The target was a GP-PDE domain-containing protein from Coemansia.

Target sequence: MSRPYVQKGLSNKMLEIMSWSLMEALTAENDYNQHIRRFLNILLGDDPDTAHLELIDGYNAQEAALLDQLLQLVQESLSRSDEFLYRISESRDRVAFAVEQKSQLRHQLEKAANSSAHP

Starting minibinder sequence: DRRASLRAFLEFLVRLVETSVEVRREAGGSGAEARREQQRRVSRLMEENSGNLDPDQLRIAVSLASALV

Co-folded model of the target and the binder:
């Protein structure tokens, strides 16, 4: 059982690729999250640049139902985005921890190799 | 008229968000292929529907489409 297979299970290169991919995903999802939050503000009439969307006073029942459906879908998308951000941040932290643990193991192995040999 | 236009606009926005949800579920994540597919579907919906939007509606639709891609 002296094969290096265990040592190559998660190479430094693989961990760096995973870390980069996770950072890209976080960046893209944060951008998506912010735009969806702004869009929700637009629908609620809280966005000053688009407050004129409320120029039609009173929605009929069909329009109110469509708006409710839209609000529900947007809030669902936002909730999913928040959960995805949480999960990706957790995965990034786990990858960072694995990188640190691998670095500490290398230092321990290096110190052991430099130790005095027995007679 | 404006009321019929408003209804069509709201239905269009519902379709945009539904499409984004479907693509994200199908992709099982946010890889580069999922983003390209989302771009394609959102762009197609914008192309098919934007000619029926007034300038204020178009600005809102562009804002949502930008968030989805």
């Amino acid at each position: 059982m002296s094969r290096p297979y265990v040592q190559k299970g998660l190479s430094n290169k693989m961990l760096e690729i995973m870390s980069w991919s996770l950072m890209e995903a976080l960046t893209a999802e944060n951008d998506y999250n912010q735009h969806i939050r702004r869009f929700l503000n637009i629908l609620l009439g809280d966005d000053p640049d688009t407050a004129h969307l409320e120029l039609i006073d009173g929605y009929n029942a069909q329009e109110a139902a469509l708006l409710d459906q839209l609000l529900q879908l947007v809030q669902e998308s936002l909730s999913r985005s928040d959960e995805f951000l949480y999960r990706i941040s957790e995965s990034r932290d786990r990858v960072a921890f694995a990188v640190e643990q691998k670095s500490q193991l290398r230092h321990q192995l290096e110190k052991a190799a430099n130790s005095s040999a027995h007679p | 008229d404006r009321r019929a236009s408003l209804r069509a606009f709201l239905e269009f926005l519902v379709r945009l968000v539904e499409t984004s949800v479907e693509v994200r579920r199908e992709a099982g994540g946010s890889g580069a292929e999922a983003r390209r597919e989302q771009q394609r579907r959102v762009s197609r919906l914008m192309e098919e529907n934007s000619g029926n939007l007034d300038p204020d509606q178009l600005r809102i639709a562009v804002s949502l489409a930008s968030a989805l891609v």

All structures and effects on binding described here were computed rather than measured.

## Mutant 1: positions 3, 6, 10 and 30

The binder substitutions Arg3→Phe, Leu6→Ile, Leu10→Met and Ser30→Asn gave weaker predicted binding than the starting design, which was retained. In the original first helix, Arg3 had formed a salt bridge with target Glu63, Leu6 had rested on target Ile56 and Tyr59, and Leu10 on target Glu63 and Leu66. Ser30, in a loop, had only grazed target Phe84. The mutant could not be placed reliably on the target, so its contacts offered no explanation.

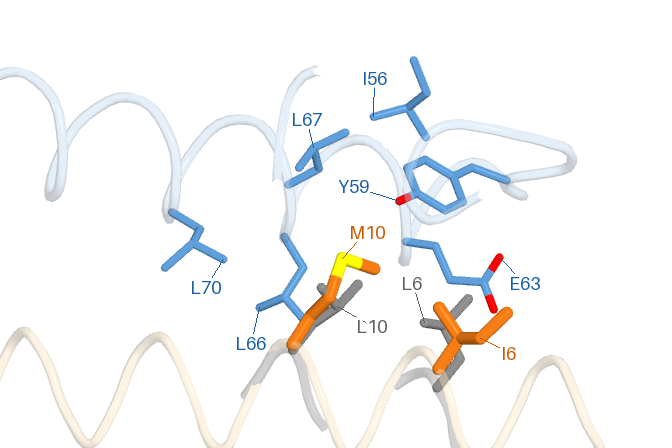
Binder Leu10→Met and Leu6→Ile near target Ile56, Tyr59, Glu63 and Leu66, with old side chains gray, new ones orange and target residues blue. Throughout, dashed lines are the polar contacts of just the one model drawn; a bond that most other predictions lack is treated as absent in the text.

## Mutant 2: positions 39, 52, 57 and 62

Predicted binding was essentially unchanged by Gln39→Arg, Asn52→Phe, Gln57→Met and Val62→Arg, and none was kept. These positions, in the binder's second and third helices, made no persistent target contact before or after substitution, which probably explained their tolerance.

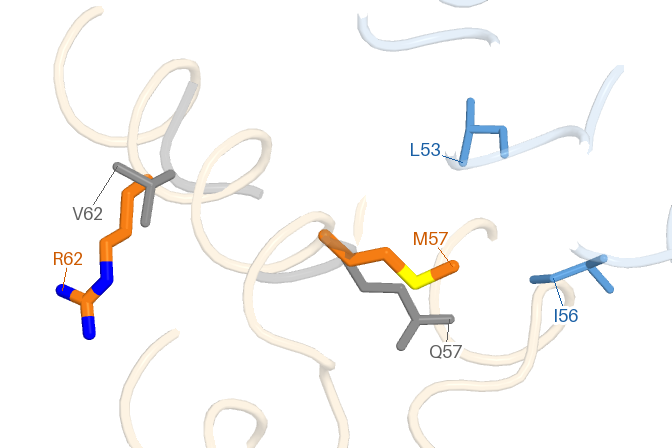
Binder Gln57→Met and Val62→Arg, shown with target Leu53 and Ile56.

## Mutant 3: positions 21 and 67

Val21→Leu with Ala67→Gly produced much stronger predicted binding, and this mutant became the best design so far. In the first helix, Val21 had scarcely reached target Ser77, whereas the longer leucine packed against both Ser77 and Leu73. In the third helix, Ala67 had pressed on target His35 and Ile36, while glycine only brushed Tyr32 and His35. Leucine may have filled a gap, and removing the methyl group may have eased a tight fit, but their contributions were not separated here.

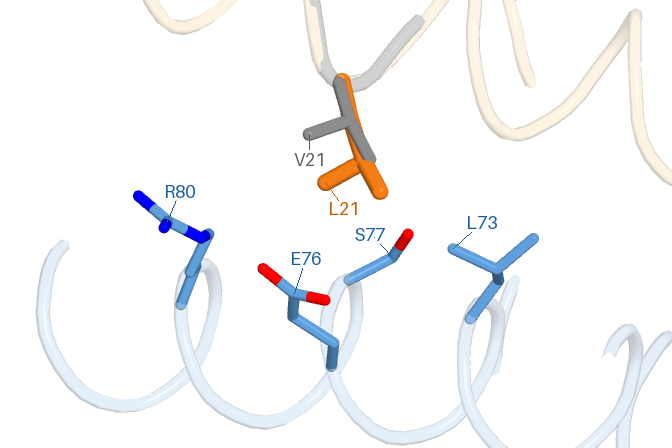
Binder Val21→Leu beside target Leu73, Glu76, Ser77 and Arg80.

## Mutant 4: positions 6 and 24

With Leu6→Phe and Arg24→Lys, predicted binding matched that of the best design so far, and neither was adopted. Phenylalanine covered target Tyr59 and Glu63 as leucine had. Lysine still lay against target Tyr32 but lacked arginine's salt bridge to target Glu29, suggesting that this charge pair was dispensable.

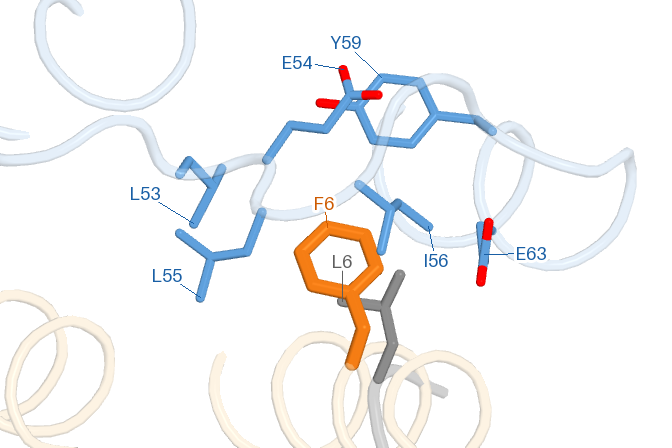
Binder Leu6→Phe near target Ile56, Tyr59 and Glu63.

## Mutant 5: positions 10, 20, 59 and 64

Combining Leu10→Val, Ser20→Asn, Arg59→Glu and Leu64→Val made predicted binding much weaker, and the mutant was discarded. Val10 met target Leu66 and Leu67 but no longer reached target Glu63, which binder Arg3 and Leu6 also ceased to pack against. Asn20 gained a hydrogen bond to target Tyr32, Glu59 lost a marginal contact with target His52, and Val64 stayed on target Phe39. Shortening residue 10 may have loosened that end of the first helix, although it was not tested alone.

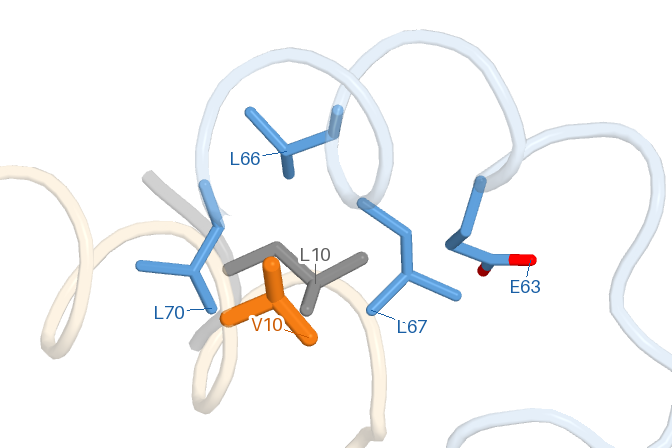
Binder Leu10→Val facing target Glu63, Leu66, Leu67 and Leu70.

## Mutant 6: positions 10 and 14

Leu10→Ala with Val14→Ile also led to much weaker predicted binding and was rejected. Alanine made only glancing contact with target Leu66 and Leu67, and binder Leu6, Arg7 and Val17 each lost some packing. Ile14 kept valine's contacts with target Gln69 and Leu70 and added Leu66. As in the preceding mutant, a small residue 10 plausibly left a hydrophobic surface poorly covered.

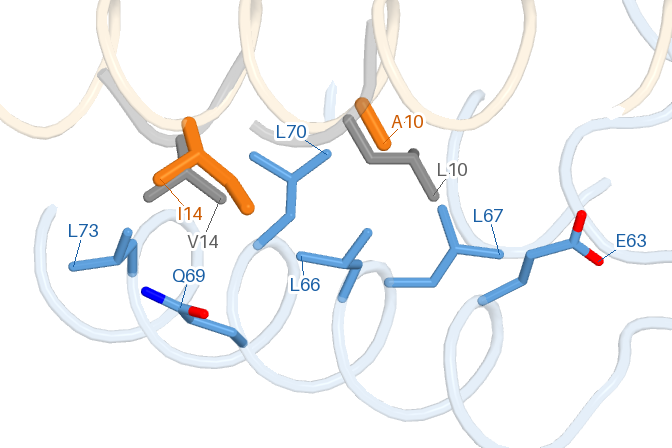
Binder Val14→Ile and Leu10→Ala along target Leu66, Leu67, Gln69 and Leu70.

## Mutant 7: positions 6 and 25

Leu6→Met and Arg25→Leu had no clear effect on predicted binding and were not retained. Methionine contacted target Ile56 in place of Tyr59 and Glu63. Leu25 packed against target Arg80, removing a close approach between positive charges. That repulsion may have been minor, since solvent can screen exposed charges.

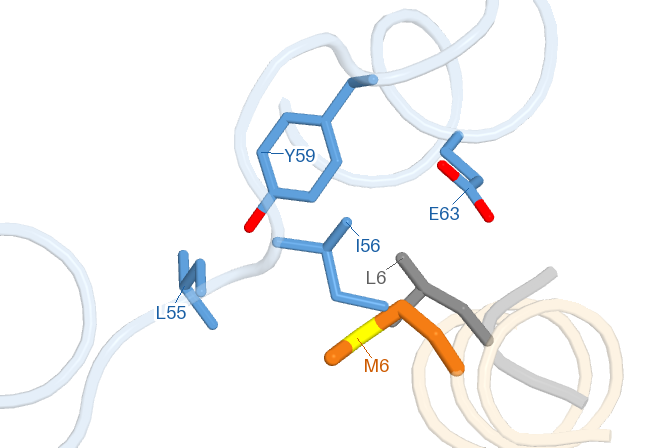
Binder Leu6→Met among target Leu55, Ile56, Tyr59 and Glu63.

## Mutant 8: positions 10 and 21

Predicted binding was far weaker after Leu10→Pro and Leu21→Lys, so both leucines stayed. Leu10 had covered target Glu63 and Leu66, and Leu21 target Leu73 and Ser77, but the mutant yielded no dependable model of the complex. Proline interrupts helical hydrogen bonding, and lysine would bring a charge toward hydrophobic Leu73, so either could have been responsible.

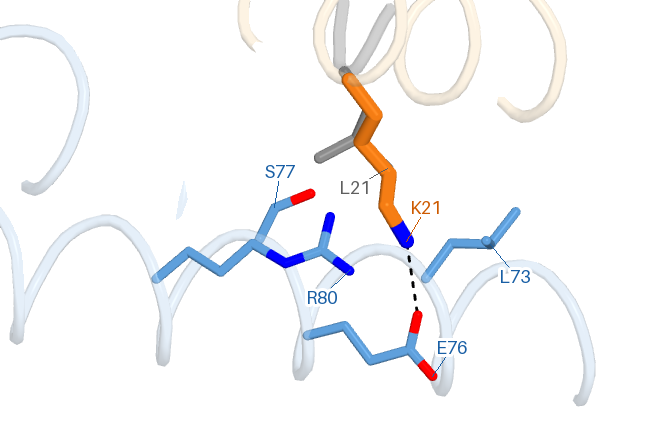
Binder Leu21→Lys, shown with target Leu73, Glu76, Ser77 and Arg80.

## Mutant 9: positions 64 and 68

Leu64→Val with Leu68→Phe weakened predicted binding, and the pair was dropped. Val64 maintained contact with target Phe39. Whereas Leu68 had lightly touched target Tyr32 and Ile36, phenylalanine packed against both and against Phe39, and binder Ser20 gained a hydrogen bond to Tyr32. These added contacts did not explain the decline, though valine's lower helix propensity or crowding by the ring might have contributed.

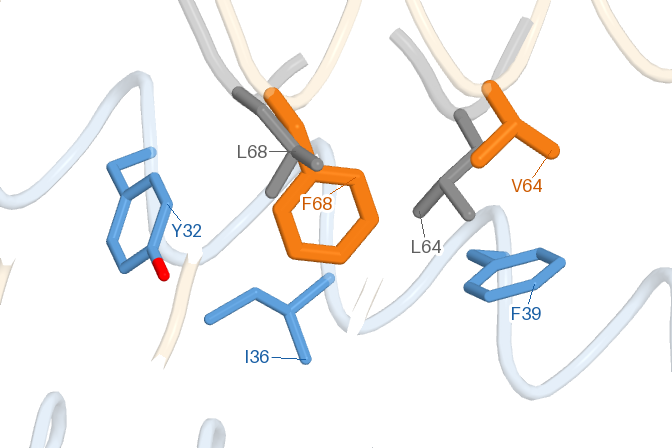
Binder Leu68→Phe and Leu64→Val against target Tyr32, Ile36 and Phe39.

## Mutant 10: positions 7 and 60

The mutant carrying Arg7→Ile and Ile60→Phe had weaker predicted binding than the best design so far and was set aside. Ile7 extended arginine's contact with target Gln62 to Glu63 and Leu66, and residue 60 moved from target His52 to Phe39 and Ile42. Again, broader hydrophobic contact brought no predicted benefit, and the cause was unclear.

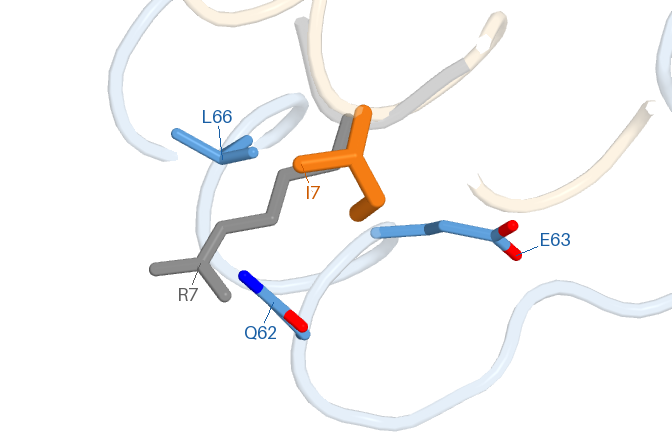
Binder Arg7→Ile beside target Gln62, Glu63 and Leu66.

## Mutant 11: positions 6 and 59

Leu6→Phe, now paired with Arg59→Ala, left predicted binding about the same and was not carried forward. The ring reached target Leu55 and Ile56 as well as Tyr59 and Glu63, while Ala59 gave up a faint contact with target His52. Position 6, which faced a target loop, appeared to accept several large hydrophobic side chains.

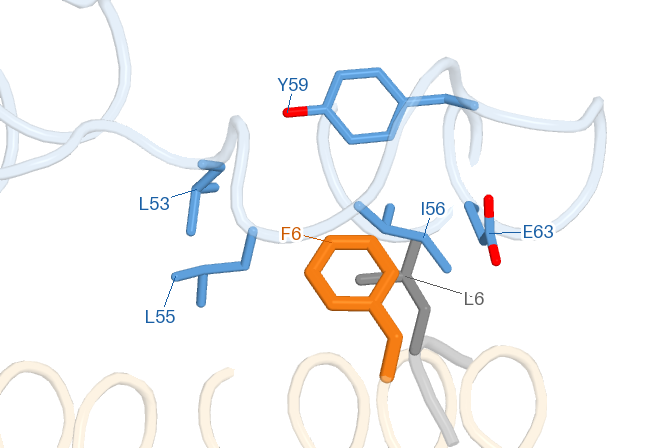
Binder Leu6→Phe next to target Leu55, Ile56, Tyr59 and Glu63.

## Mutant 12: positions 3 and 56

Little change in predicted binding followed Arg3→Gly and Asp56→His, and neither was kept. Glycine lost arginine's salt bridge to target Glu63 and its hydrogen bond to the backbone of target Gly58. His56 made no lasting contact, where aspartate had grazed target His52. Despite its polar interactions, Arg3 seemed to contribute little, perhaps because it lay at the exposed start of the helix.

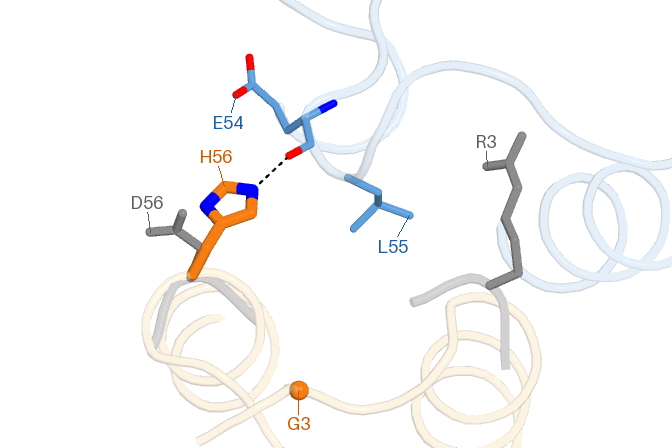
Binder Arg3→Gly and Asp56→His with target Glu54 and Leu55, the old binder overlaid on the new pose.

## Mutant 13: positions 11, 14, 63 and 64

Together, Glu11→Arg, Val14→Ile, Ser63→Glu and Leu64→Gln gave stronger predicted binding, making this the best design so far. Arg11 lay on target Leu66 as glutamate had, while Ile14 spread from target Gln69 and Leu70 to Leu66 and Leu73. In the third helix, binder Glu63 formed a salt bridge with target Arg38, where serine had made no stable contact. Gln64 preserved packing on target Phe39, and its amide added a hydrogen bond to target His35.

Elsewhere, binder Arg7 paired with target Glu63, and binder Val17 reached Phe39. Fuller packing and complementary polar groups probably both helped, but no substitution could be credited individually. The presence of Ile14 here did point toward Leu10→Ala as the liability in mutant 6.

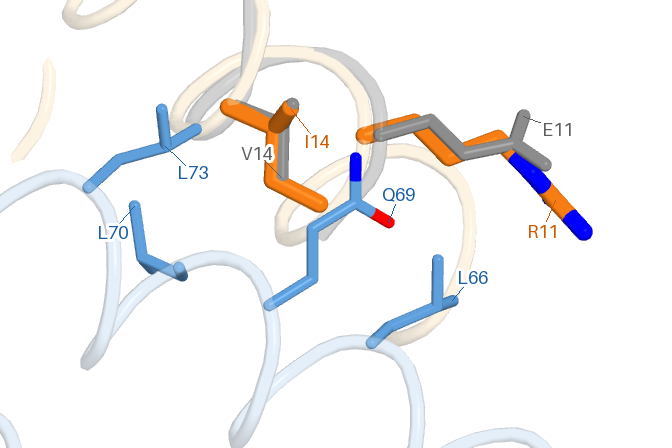
Binder Val14→Ile and Glu11→Arg over target Leu66, Gln69, Leu70 and Leu73.

## Mutant 14: positions 7 and 60

On this new background, Arg7→Ile and Ile60→Phe left predicted binding roughly level and were not adopted. Ile7 retained packing on target Gln62, Glu63 and Leu66 without the salt bridge. Phe60 met target Phe39, Ile42 and Leu53, where isoleucine had lacked a consistent partner. However, binder Leu13 left Phe39, Ile14 left target Leu73, and the bridge to target Arg38 disappeared. Gains and losses may have cancelled, and the contrast with mutant 10 suggested that the pair's effect depended on its surroundings.

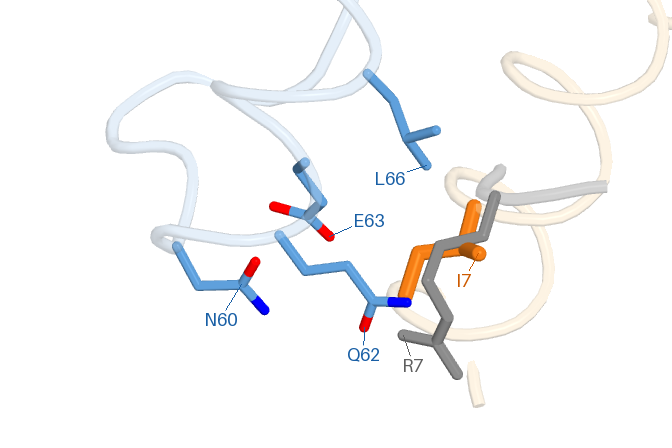
Binder Arg7→Ile alongside target Asn60, Gln62, Glu63 and Leu66.

## Mutant 15: positions 59 and 68

Weaker predicted binding resulted from Arg59→Lys and Leu68→His, which were discarded. Residue 59 remained marginal, skimming target Asp49 instead of Thr50 and Leu53. Leu68 had packed on target Tyr32 and His35, but histidine kept only Tyr32, and binder Gln64 lost its hydrogen bond to His35. Since alanine had been tolerated at position 59, histidine was the likelier cause. Together with mutant 9, this hinted that a ring fitted position 68 less well than leucine.

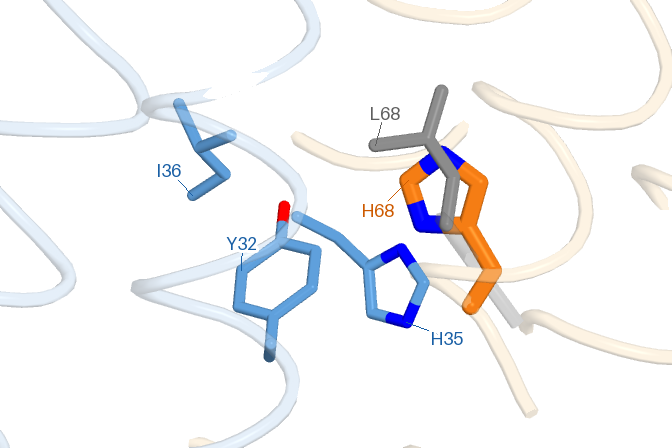
Binder Leu68→His near target Tyr32, His35 and Ile36.

## Mutant 16: positions 20 and 50

Ser20→Asn and Ser50→Ala made no appreciable difference to predicted binding and were left out. Asparagine packed against and hydrogen-bonded to target Tyr32, which serine had hardly reached, while residue 50 stayed off the interface. The new bond may simply have replaced one with water.

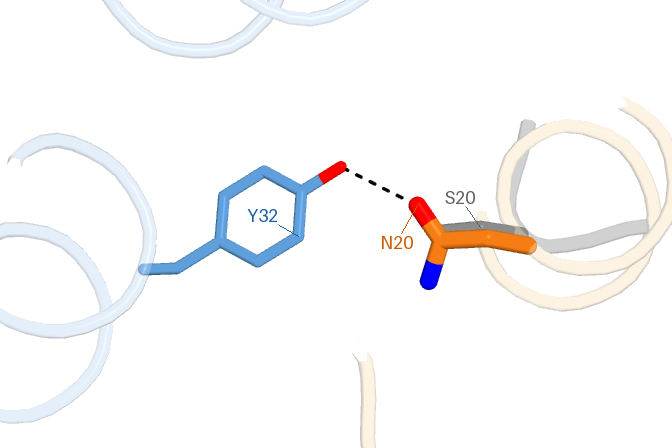
Binder Ser20→Asn beside target Tyr32.

## Mutant 17: positions 30 and 67

With Ser30→Ala and Gly67→Glu, predicted binding became much weaker, and the mutant was rejected. Ala30 lost only a slight contact with target Phe84. Glu67 pressed on target His35, which glycine had merely brushed, while binder Gln64 and Leu68 lost their interactions with His35 and Val17 left target Phe39. The larger side chain probably obstructed the close approach of the third helix.

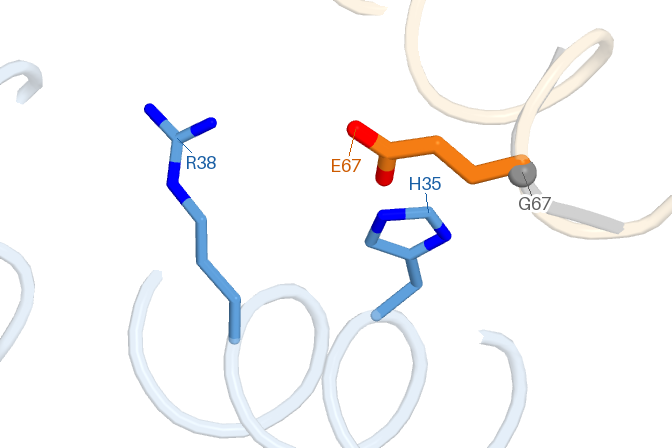
Binder Gly67→Glu next to target His35 and Arg38.

## Mutant 18: positions 7 and 67

Arg7→Leu with Gly67→Ala weakened predicted binding, and neither was kept. Leu7 stayed on target Gln62 and Glu63 but lost the salt bridge and the contact with Leu66. Ala67 packed on target His35, and, as with glutamate, binder Leu68 left His35 and Val17 left target Phe39. The bridge to target Arg38 was also lost. Leu7 may have contributed, but the recurring pattern suggested that even a methyl group crowded position 67.

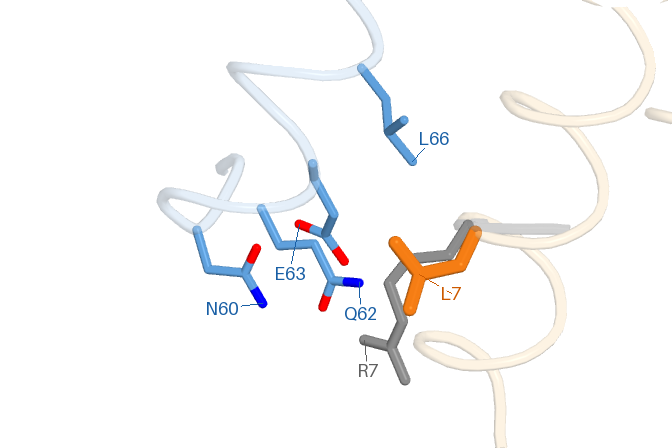
Binder Arg7→Leu near target Gln62, Glu63 and Leu66.

## The final design and the target's preferences

Mutant 13 was the best design overall, with a confidently modelled interface and much stronger predicted binding than the starting design. It carried Glu11→Arg, Val14→Ile, Val21→Leu, Ser63→Glu, Leu64→Gln and Ala67→Gly.

Final sequence: DRRASLRAFLRFLIRLVETSLEVRREAGGSGAEARREQQRRVSRLMEENSGNLDPDQLRIAVEQASGLV

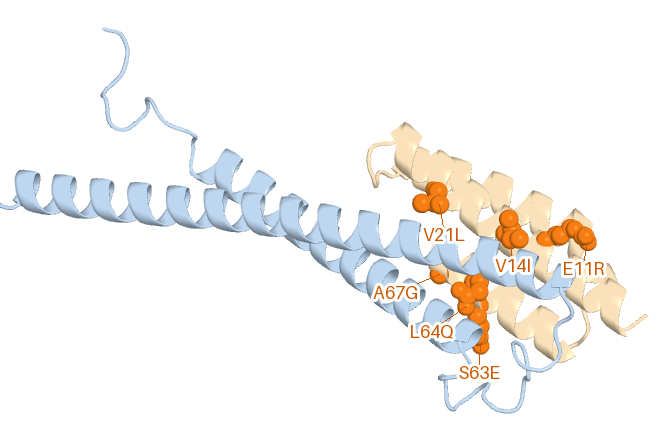
The final complex, with the target pale blue, the binder pale orange and side chains that differ from the start as orange spheres.

The predictions favored a hydrophobic stripe along the binder's first helix, formed by Leu10, Leu13, Ile14, Val17 and Leu21, covering target Phe39, Leu66, Leu70, Leu73 and Ser77. Every mutant that replaced Leu10 had weaker predicted binding, although each carried other substitutions. Position 6 accepted leucine, phenylalanine or methionine, and the charge pairs made by binder Arg3 and Arg24 appeared optional.

On the third helix, the predictions favored glycine at position 67 and leucine at 68, against target Tyr32 and His35. Polar partners for target His35 and Arg38, supplied by binder Gln64 and Glu63, were part of the favored combination. They argued against small residues or proline at position 10, any added bulk at 67 and rings at 68, and possibly a charge at 21. Additional contacts at positions 20, 25 and 60 brought no predicted gain.